User: How does a nanobody grip a site where greasy side chains, acidic helix residues and exposed backbone lie side by side? The target is a Roadblock/LAMTOR2 domain-containing protein from Nocardia, possibly just one domain of it.

Target: MVAWRETASDLAQSDLDGLLDEALTVAEQRLTEHGQLVPFGLVVDRKGTTQLITAEAAGATQSLALGTAAIGAMRSRIRAAALVVDVRLPDTGGDGVEVFLEHAEGIALTVLEPYRLEGENLSVSPLEASTAQRRIWR

Starting nanobody: QVQLQESGGGLVQAGGSLRLSCAASGNISSIHFRGWYRQAPGKEREFVAGIRGDITSYADSVKGRFTISRDNAKNTVYLQMNSLKPEDTAVYYCAAYLRFGLDAYWGQGTQVTVSS

Predicted structure:
Amino acid sequence: MVAWRETASDLAQSDLDGLLDEALTVAEQRLTEHGQLVPFGLVVDRKGTTQLITAEAAGATQSLALGTAAIGAMRSRIRAAALVVDVRLPDTGGDGVEVFLEHAEGIALTVLEPYRLEGENLSVSPLEASTAQRRIWR
Amino acid sequence: QVQLQESGGGLVQAGGSLRLSCAASGNISSIHFRGWYRQAPGKEREFVAGIRGDITSYADSVKGRFTISRDNAKNTVYLQMNSLKPEDTAVYYCAAYLRFGLDAYWGQGTQVTVSS
Repeated sequence: MVAWRETASDLAQSDLDGLLDEALTVAEQRLTEHGQLVPFGLVVDRKGTTQLITAEAAGATQSLALGTAAIGAMRSRIRAAALVVDVRLPDTGGDGVEVFLEHAEGIALTVLEPYRLEGENLSVSPLEASTAQRRIWR
Repeated sequence: QVQLQESGGGLVQAGGSLRLSCAASGNISSIHFRGWYRQAPGKEREFVAGIRGDITSYADSVKGRFTISRDNAKNTVYLQMNSLKPEDTAVYYCAAYLRFGLDAYWGQGTQVTVSS
């Protein structure tokens, strides 16, 4: 993971750090307030403004596909994007917030925040990050 | 780089209380998650408590007895340990995780000893 920071511009690093922070804040709020995480997206436009993208459809797979398509249609007007979904963690039997992040400079990352939700009490573990295949700027 | 300095460990009677502190310096803005871990002799290091923003997380063995908190102005996290038991005896380590980093940064550890 450190390797992408060595070649990324300061702007790309700032954009991805900010997107991750905002994505997790929104996801954690939805989990504590509603007991579930409805998929959503975030984009950073060419002026640096972050906007929430609605990605809700009939199911989680369709919601992710809707969000990817909506963001892809905007790719010329944005410079960074995130897609946020709830995932099962089969190795632990638990859950996680999965954040896909992509920057127009060619960086794609997946970040996982393992979580446990007991009633309204949310607990989280340290993030797990990896490189990912590009979906938006191919 | 992030540097972490623990303080507040010591010897205490069972049922007593201690407050641990962990001051962070260096690249503070990159820290995403801070936590406390502990290691008793002959055992593996285990998670105790963690904090990310306003979200606090606890191991089941310490829930209701330990409280993690932070003071952002001092770049410090605290572990308030109440109702201490002999099985809480361990070296307590502060850890800081970055958003995209592979490994945590660790403090030197502080000994907590709870006598019967």

Advisor: It has to cover the nonpolar surface while giving partners to the polar groups it buries. Here the structures are computed, as is every verdict on whether a change strengthens, weakens or maintains binding; nothing is measured. Numbering is sequential along each chain, not by an antibody scheme.

In the starting model, the binder's CDR3 puts Phe100 in a largely hydrophobic patch and Arg99 against an acidic helix. CDR1 and CDR2 follow the target's stretch from Leu122 to Leu127, with the binder's Arg52 reaching nearby glutamates.

User: The first design makes the nanobody substitutions Tyr58His + Tyr97Val. What happens?

Advisor: Computed binding goes down sharply. Tyr58 only grazes the target's Arg116, while Tyr97 rests on its Pro126. The variant cannot be placed reliably, so its contacts are unknown. Aromatic rings stack well on proline, and valine may be too short to replace one. The starting design remains the running best.

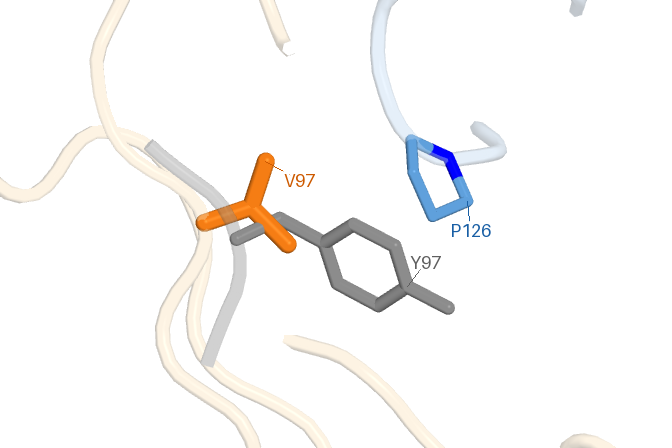
Tyr97Val beside the target's Pro126, with the old side chain gray, the new one orange and target residues blue. The close-ups each come from a single predicted structure, whose polar contacts are dashed; a bond that most other predictions lack is treated as absent in the text.

User: What about Tyr58Asp + Arg99Thr?

Advisor: This design is predicted to bind far more weakly. Asp58 finds no lasting partner. Arg99 lies along the target's Asp17, Leu20 and Asp21, forming a salt bridge with Asp21; Thr99 offers only a backbone hydrogen bond to the target's Arg5. Elsewhere, the binder's His32 gains a hydrogen bond and its Arg52 picks up the target's Asp21, but its Lys63 loses the target's Glu118. Reduced coverage of the helix may contribute.

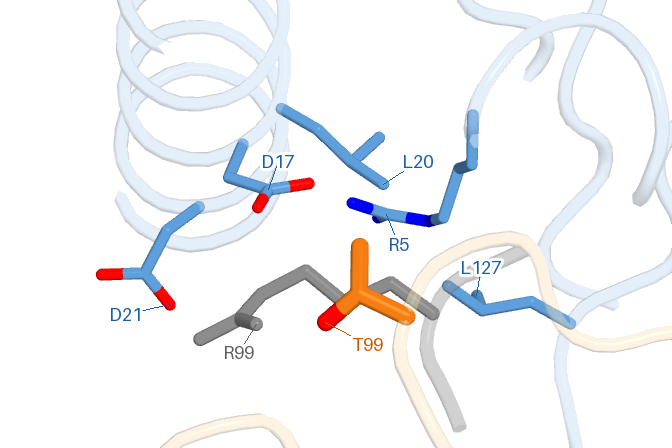
Arg99Thr with the target's Arg5, Asp17, Leu20 and Asp21.

User: And His32Tyr + Ile55Arg?

Advisor: The modelled interface deteriorates greatly, and no dependable arrangement emerges. His32 normally touches the target's Leu127, and Ile55 nestles against its Glu28, Leu122 and Val124. A long, charged arginine may suit that partly greasy spot poorly, though the pair cannot be separated.

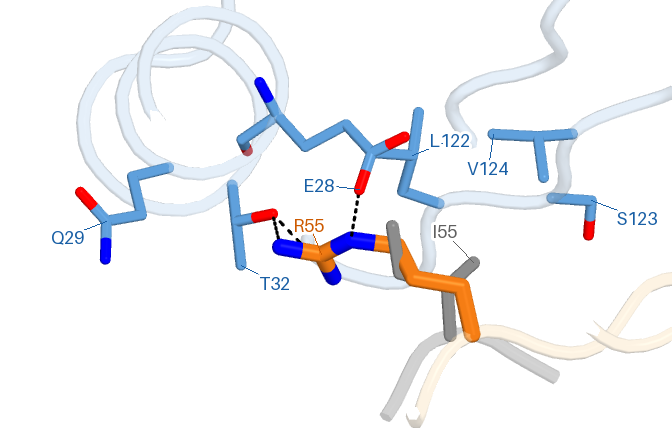
Ile55Arg near the target's Glu28, Leu122 and Val124.

User: How does Ile55Glu + Arg99His fare?

Advisor: Predicted binding drops steeply, with no trustworthy placement. Glu55 would bring a negative charge beside the target's Glu28. Histidine, shorter than arginine and mostly neutral, is unlikely to keep position 99's salt bridge to the target's Asp21.

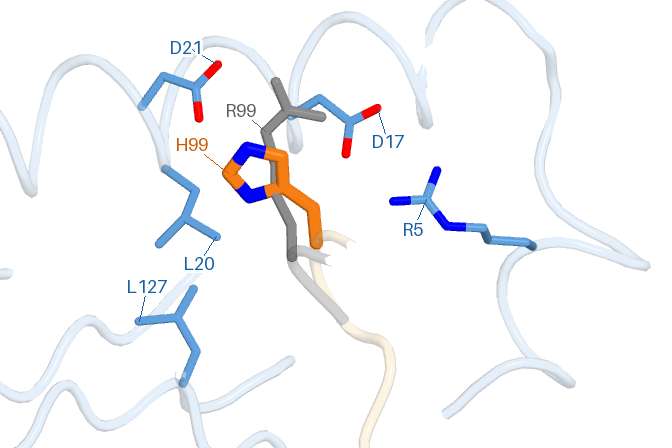
Arg99His laid onto the earlier design's pose, near the target's Asp17, Leu20 and Asp21.

User: What does Phe33Trp + Ile55Thr do?

Advisor: It makes the modelled interface much worse. Phe33 covers the target's Val124, Ser125 and Pro126, whereas Trp33 misses Val124. Thr55 hydrogen-bonds to the target's Glu28 and still touches Val124, but lets go of Leu122. The new bond apparently does not repay the lost nonpolar contact.

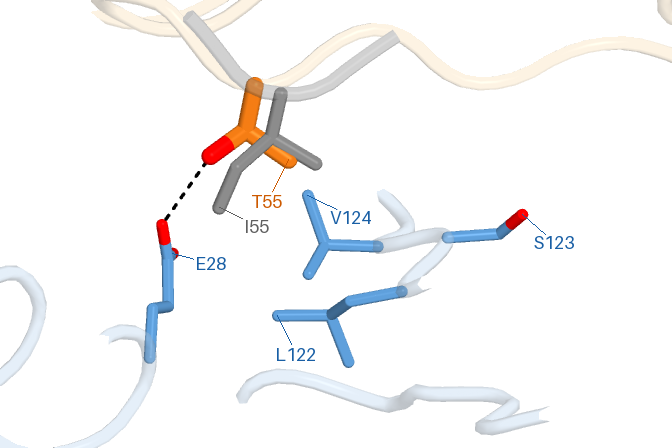
Ile55Thr with the target's Glu28, Leu122 and Val124.

User: Next is Ser57His + Arg99His.

Advisor: Computed binding falls a long way, and the binder's position is uncertain. Ser57 sits against the target's Ser123 and hydrogen-bonds to the backbone of its Val124, a close approach that a ring could obstruct. His99 again removes the arginine, so either change could be responsible.

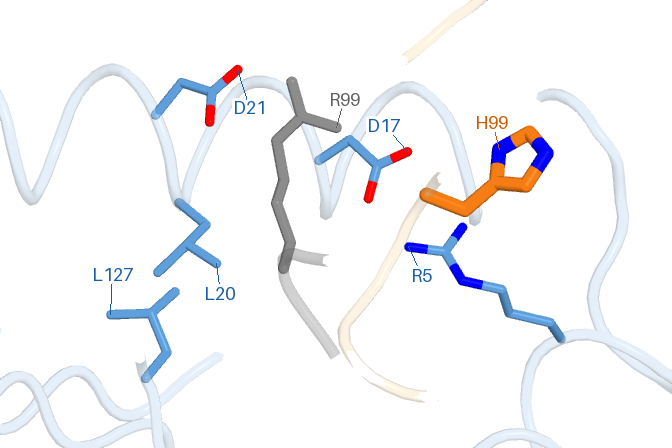
Arg99His superposed on the earlier design's pose, beside the target's Asp17 and Asp21.

User: What follows from Tyr58Val + Phe100Ser?

Advisor: Much weaker binding is predicted, without a settled pose. Tyr58 contributes little direct contact, but Phe100 nestles among target residues including Trp4, Leu20, Leu101, Leu109 and Val111. Small, polar serine would leave that hydrophobic pocket unfilled, making it the likelier cause.

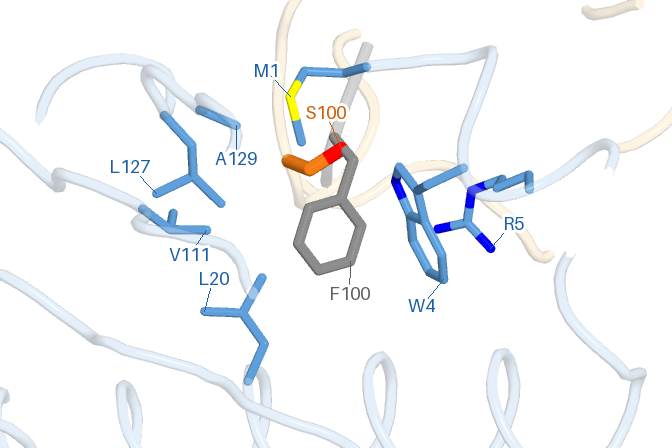
Phe100Ser placed on the earlier design's pose, among the target's Trp4, Leu20 and Val111.

User: And Phe100Tyr + Leu102Ile?

Advisor: The modelled interface deteriorates severely, leaving no reliable complex to inspect. Leu102 merely brushes the target's Met1. Tyrosine keeps the ring at 100 but adds a hydroxyl, which may lack room or a partner in the pocket. An effect of isoleucine on the loop cannot be excluded.

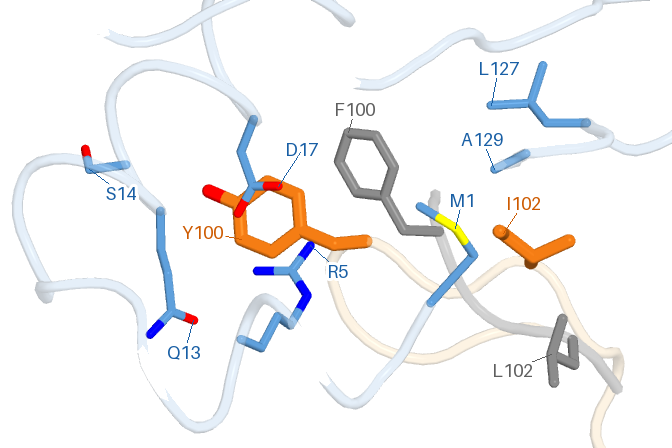
Phe100Tyr + Leu102Ile laid onto the earlier design's pose, near the target's Met1, Arg5, Asp17 and Ala129.

User: What about Tyr97Arg + Phe100Gly?

Advisor: Computed binding goes down heavily, and the variant has no credible placement. Both the ring on the target's Pro126 and the ring in its pocket are removed, and glycine may also loosen CDR3. The running best is still the starting design.

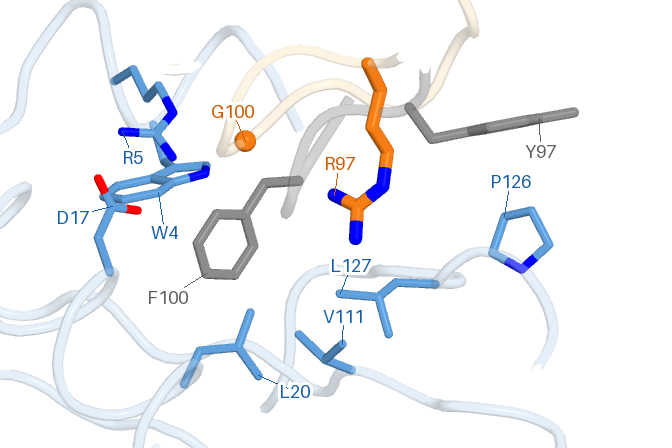
Tyr97Arg + Phe100Gly on the earlier design's pose, with the target's Trp4, Leu20, Val111 and Pro126.

User: How does Arg99Leu + Leu102Asn compare?

Advisor: It is predicted to bind more tightly and becomes the running best. Leu99 gives up the salt bridge but stays against the target's Asp17 and Leu20, and its backbone hydrogen-bonds to the target's Arg5. The binder's Arg52 takes over the pairing with the target's Asp21. Asn102 trades a glancing touch on the target's Met1 for a hydrogen bond to its Ala129 backbone.

Position 99 therefore need not be charged. Leucine may cover the helix better than threonine or histidine, although Asn102 could account for the gain.

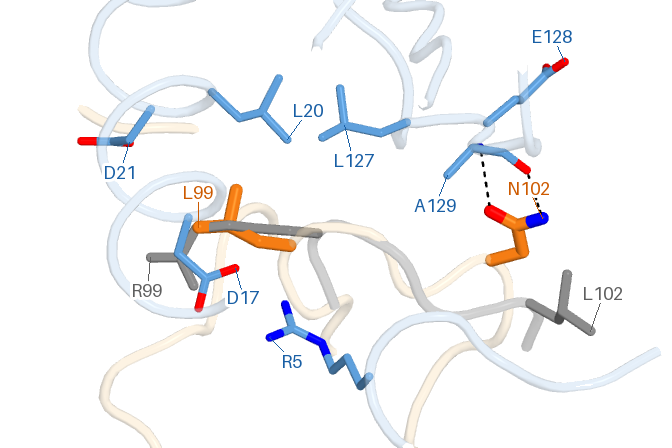
Arg99Leu + Leu102Asn with the target's Arg5, Asp17, Leu20 and Ala129.

User: On that background, what does Phe33Tyr + Gly101Glu do?

Advisor: The modelled interface improves, and both substitutions join the running best. Tyr33 keeps the contacts with the target's Val124, Ser125 and Pro126 and adds a hydrogen bond to the Val124 backbone. Unlike tryptophan, it preserves the ring's shape, which plausibly suits this stretch. Gly101 hardly reaches the target's Leu127, whereas Glu101 leans on its Val2. The binder's Asn102 also meets the target's Glu128. Neither substitution can claim the credit alone.

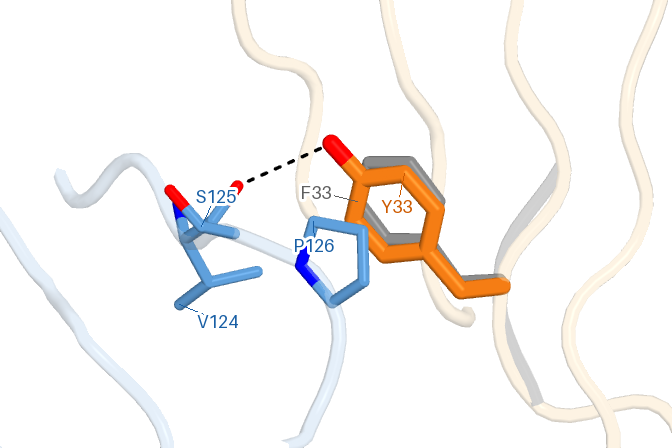
Phe33Tyr along the target's Val124, Ser125 and Pro126.

User: What happens with Arg52Val + Asn102Trp?

Advisor: Predicted binding weakens greatly, with no dependable pose. In the running best, Arg52 forms salt bridges with the target's Asp21, Glu28 and Glu113 while lying against its Leu24. Valine cannot compensate that acidic cluster, and tryptophan replaces the residue bonded to the target's Ala129 backbone with a far bulkier one.

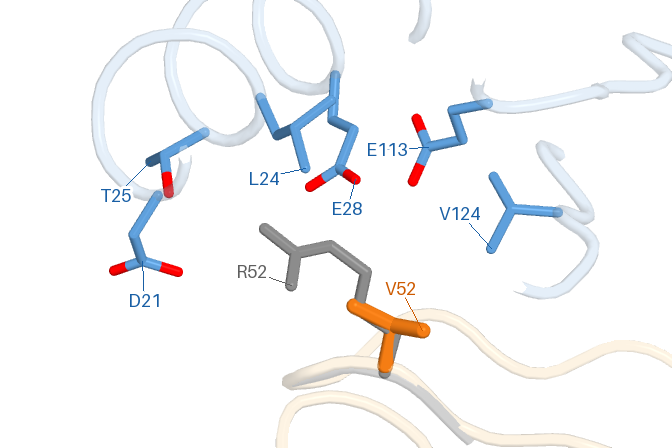
Arg52Val laid onto the earlier design's pose, facing the target's Asp21, Leu24, Glu28 and Glu113.

User: And Arg52Leu + Phe100Leu?

Advisor: Computed binding goes down drastically, and the complex is again poorly defined. Leu52 has no charge to offer the target's acids. Leu100 stays hydrophobic but lacks the broad ring that meets the target's Trp4, Leu16 and Leu20. Losing the arginine might explain everything, so this says little about leucine in the pocket.

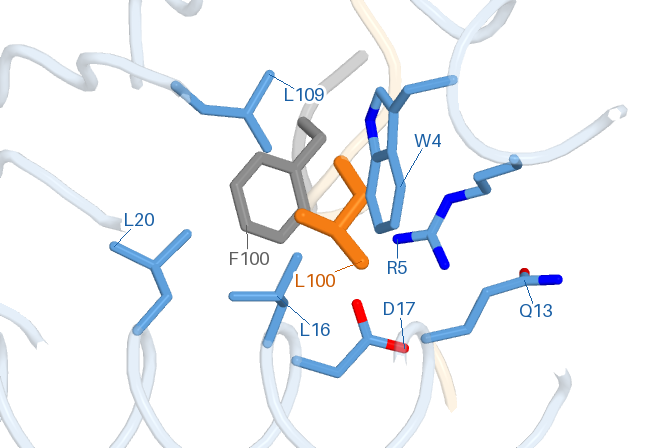
Phe100Leu on the earlier design's pose, among the target's Trp4, Leu16, Leu20 and Leu109.

User: What comes of Ser30Arg + His32Tyr?

Advisor: Computed binding goes up, giving a new running best. Ser30 has no steady partner, while Arg30 forms a salt bridge with the target's Asp17 and a hydrogen bond with its Gln13. It also lies against the target's Arg5, a like charge that seems tolerated. Tyr32 keeps histidine's contacts with the target's Pro126 and Leu127 and hydrogen-bonds to the Leu127 backbone. The binder's Arg52 slips off the target's Val124.

His32Tyr also appeared with Ile55Arg, so that earlier loss more probably reflects Arg55, though the background differs.

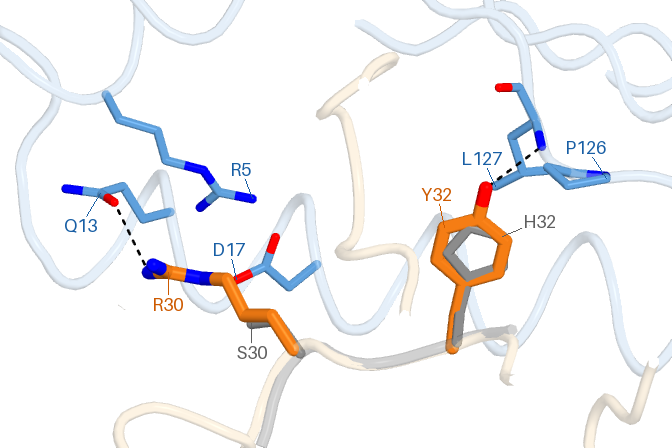
Ser30Arg + His32Tyr with the target's Arg5, Gln13, Asp17, Pro126 and Leu127.

User: How about Arg30Asp + Tyr97Trp?

Advisor: This design is predicted to bind much more weakly, and it adopts a different pose. Asp30 holds nothing consistently, and Trp97 touches the target's Pro90 instead of its Pro126. Reversing the charge near the target's Asp17 could disfavor the earlier arrangement, as could the larger ring.

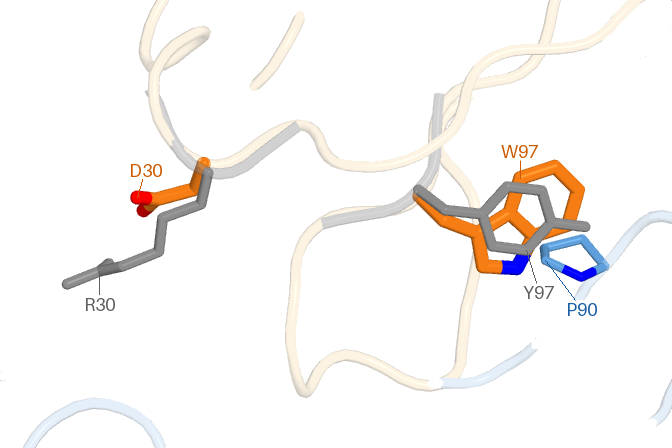
Arg30Asp + Tyr97Trp near the target's Pro90, with the old binder laid onto the new pose.

User: What does Arg52Tyr + Tyr97Val give?

Advisor: A large deterioration of the modelled interface, with no convincing placement. Tyrosine can donate a hydrogen bond but cannot balance the target's acidic cluster, and Val97 again removes the ring from the target's Pro126.

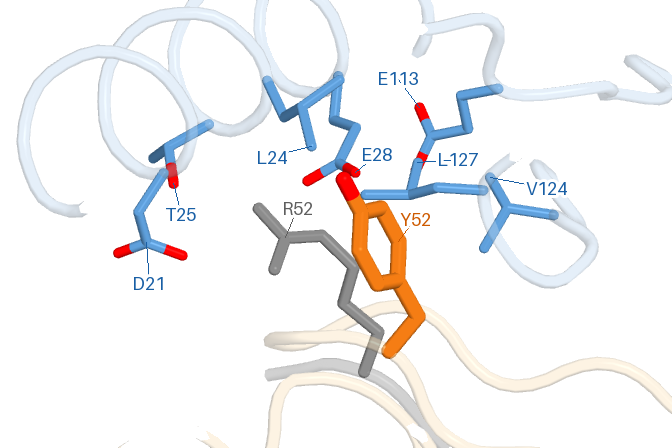
Arg52Tyr on the earlier design's pose, facing the target's Asp21, Glu28 and Glu113.

User: And Arg30Tyr + Ser57Tyr?

Advisor: Predicted binding is far lower, and the pose is unresolved. Tyr30 cannot form the salt bridge to the target's Asp17. Tyr57, like histidine earlier, may be too large where serine approaches the target's Val124 backbone.

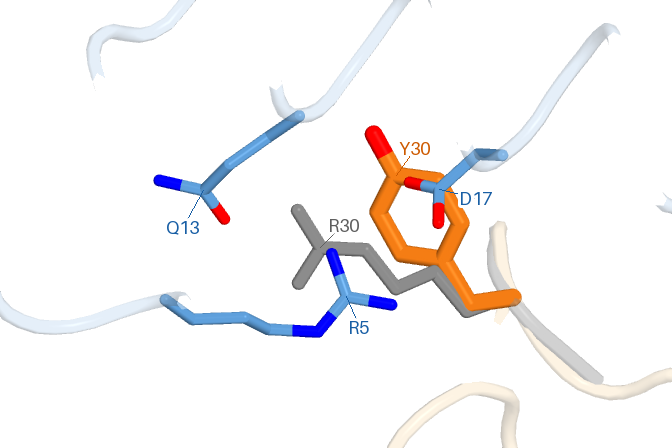
Arg30Tyr laid onto the earlier design's pose, near the target's Arg5, Gln13 and Asp17.

User: Which design is best overall?

Advisor: The one carrying Ser30Arg + His32Tyr + Phe33Tyr + Arg99Leu + Gly101Glu + Leu102Asn. It is predicted to bind far more tightly than the start, with a confidently modelled interface.

Final nanobody: QVQLQESGGGLVQAGGSLRLSCAASGNISRIYYRGWYRQAPGKEREFVAGIRGDITSYADSVKGRFTISRDNAKNTVYLQMNSLKPEDTAVYYCAAYLLFENDAYWGQGTQVTVSS

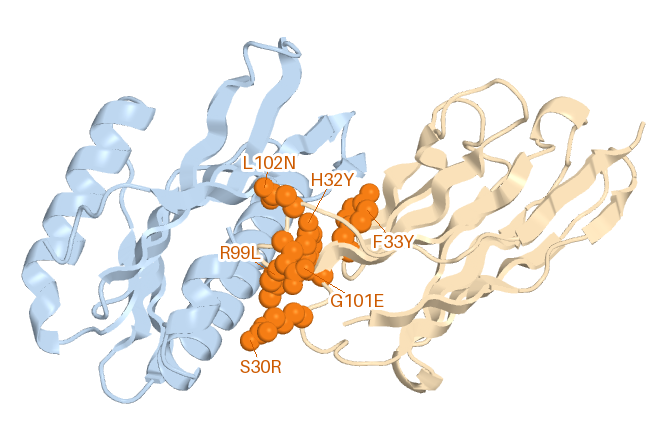
The whole final complex, with the target pale blue, the binder pale orange and side chains that differ from the start as orange spheres.

User: What does this target want from a binder?

Advisor: Every substitution came paired, so individual preferences are inferences. The predictions favor phenylalanine at binder position 100 for the hydrophobic pocket, arginine at 52 for the target's Asp21, Glu28 and Glu113, and arginine at 30 for its Asp17.

Along the target's Leu122 to Leu127, they favor tyrosines at binder positions 32 and 33, which combine ring contact with hydrogen bonds to backbone, plus tyrosine at 97, nonpolar isoleucine at 55 and small serine at 57. In CDR3, Leu99 covers the helix, Glu101 touches the target's Val2 and Asn102 bonds to its Ala129 backbone.

They argue against shrinking Phe100 or making it polar, removing the positive charge at 30 or 52, putting charged or polar groups at 55, crowding 57, replacing Tyr97, and using tryptophan at 33 or 102.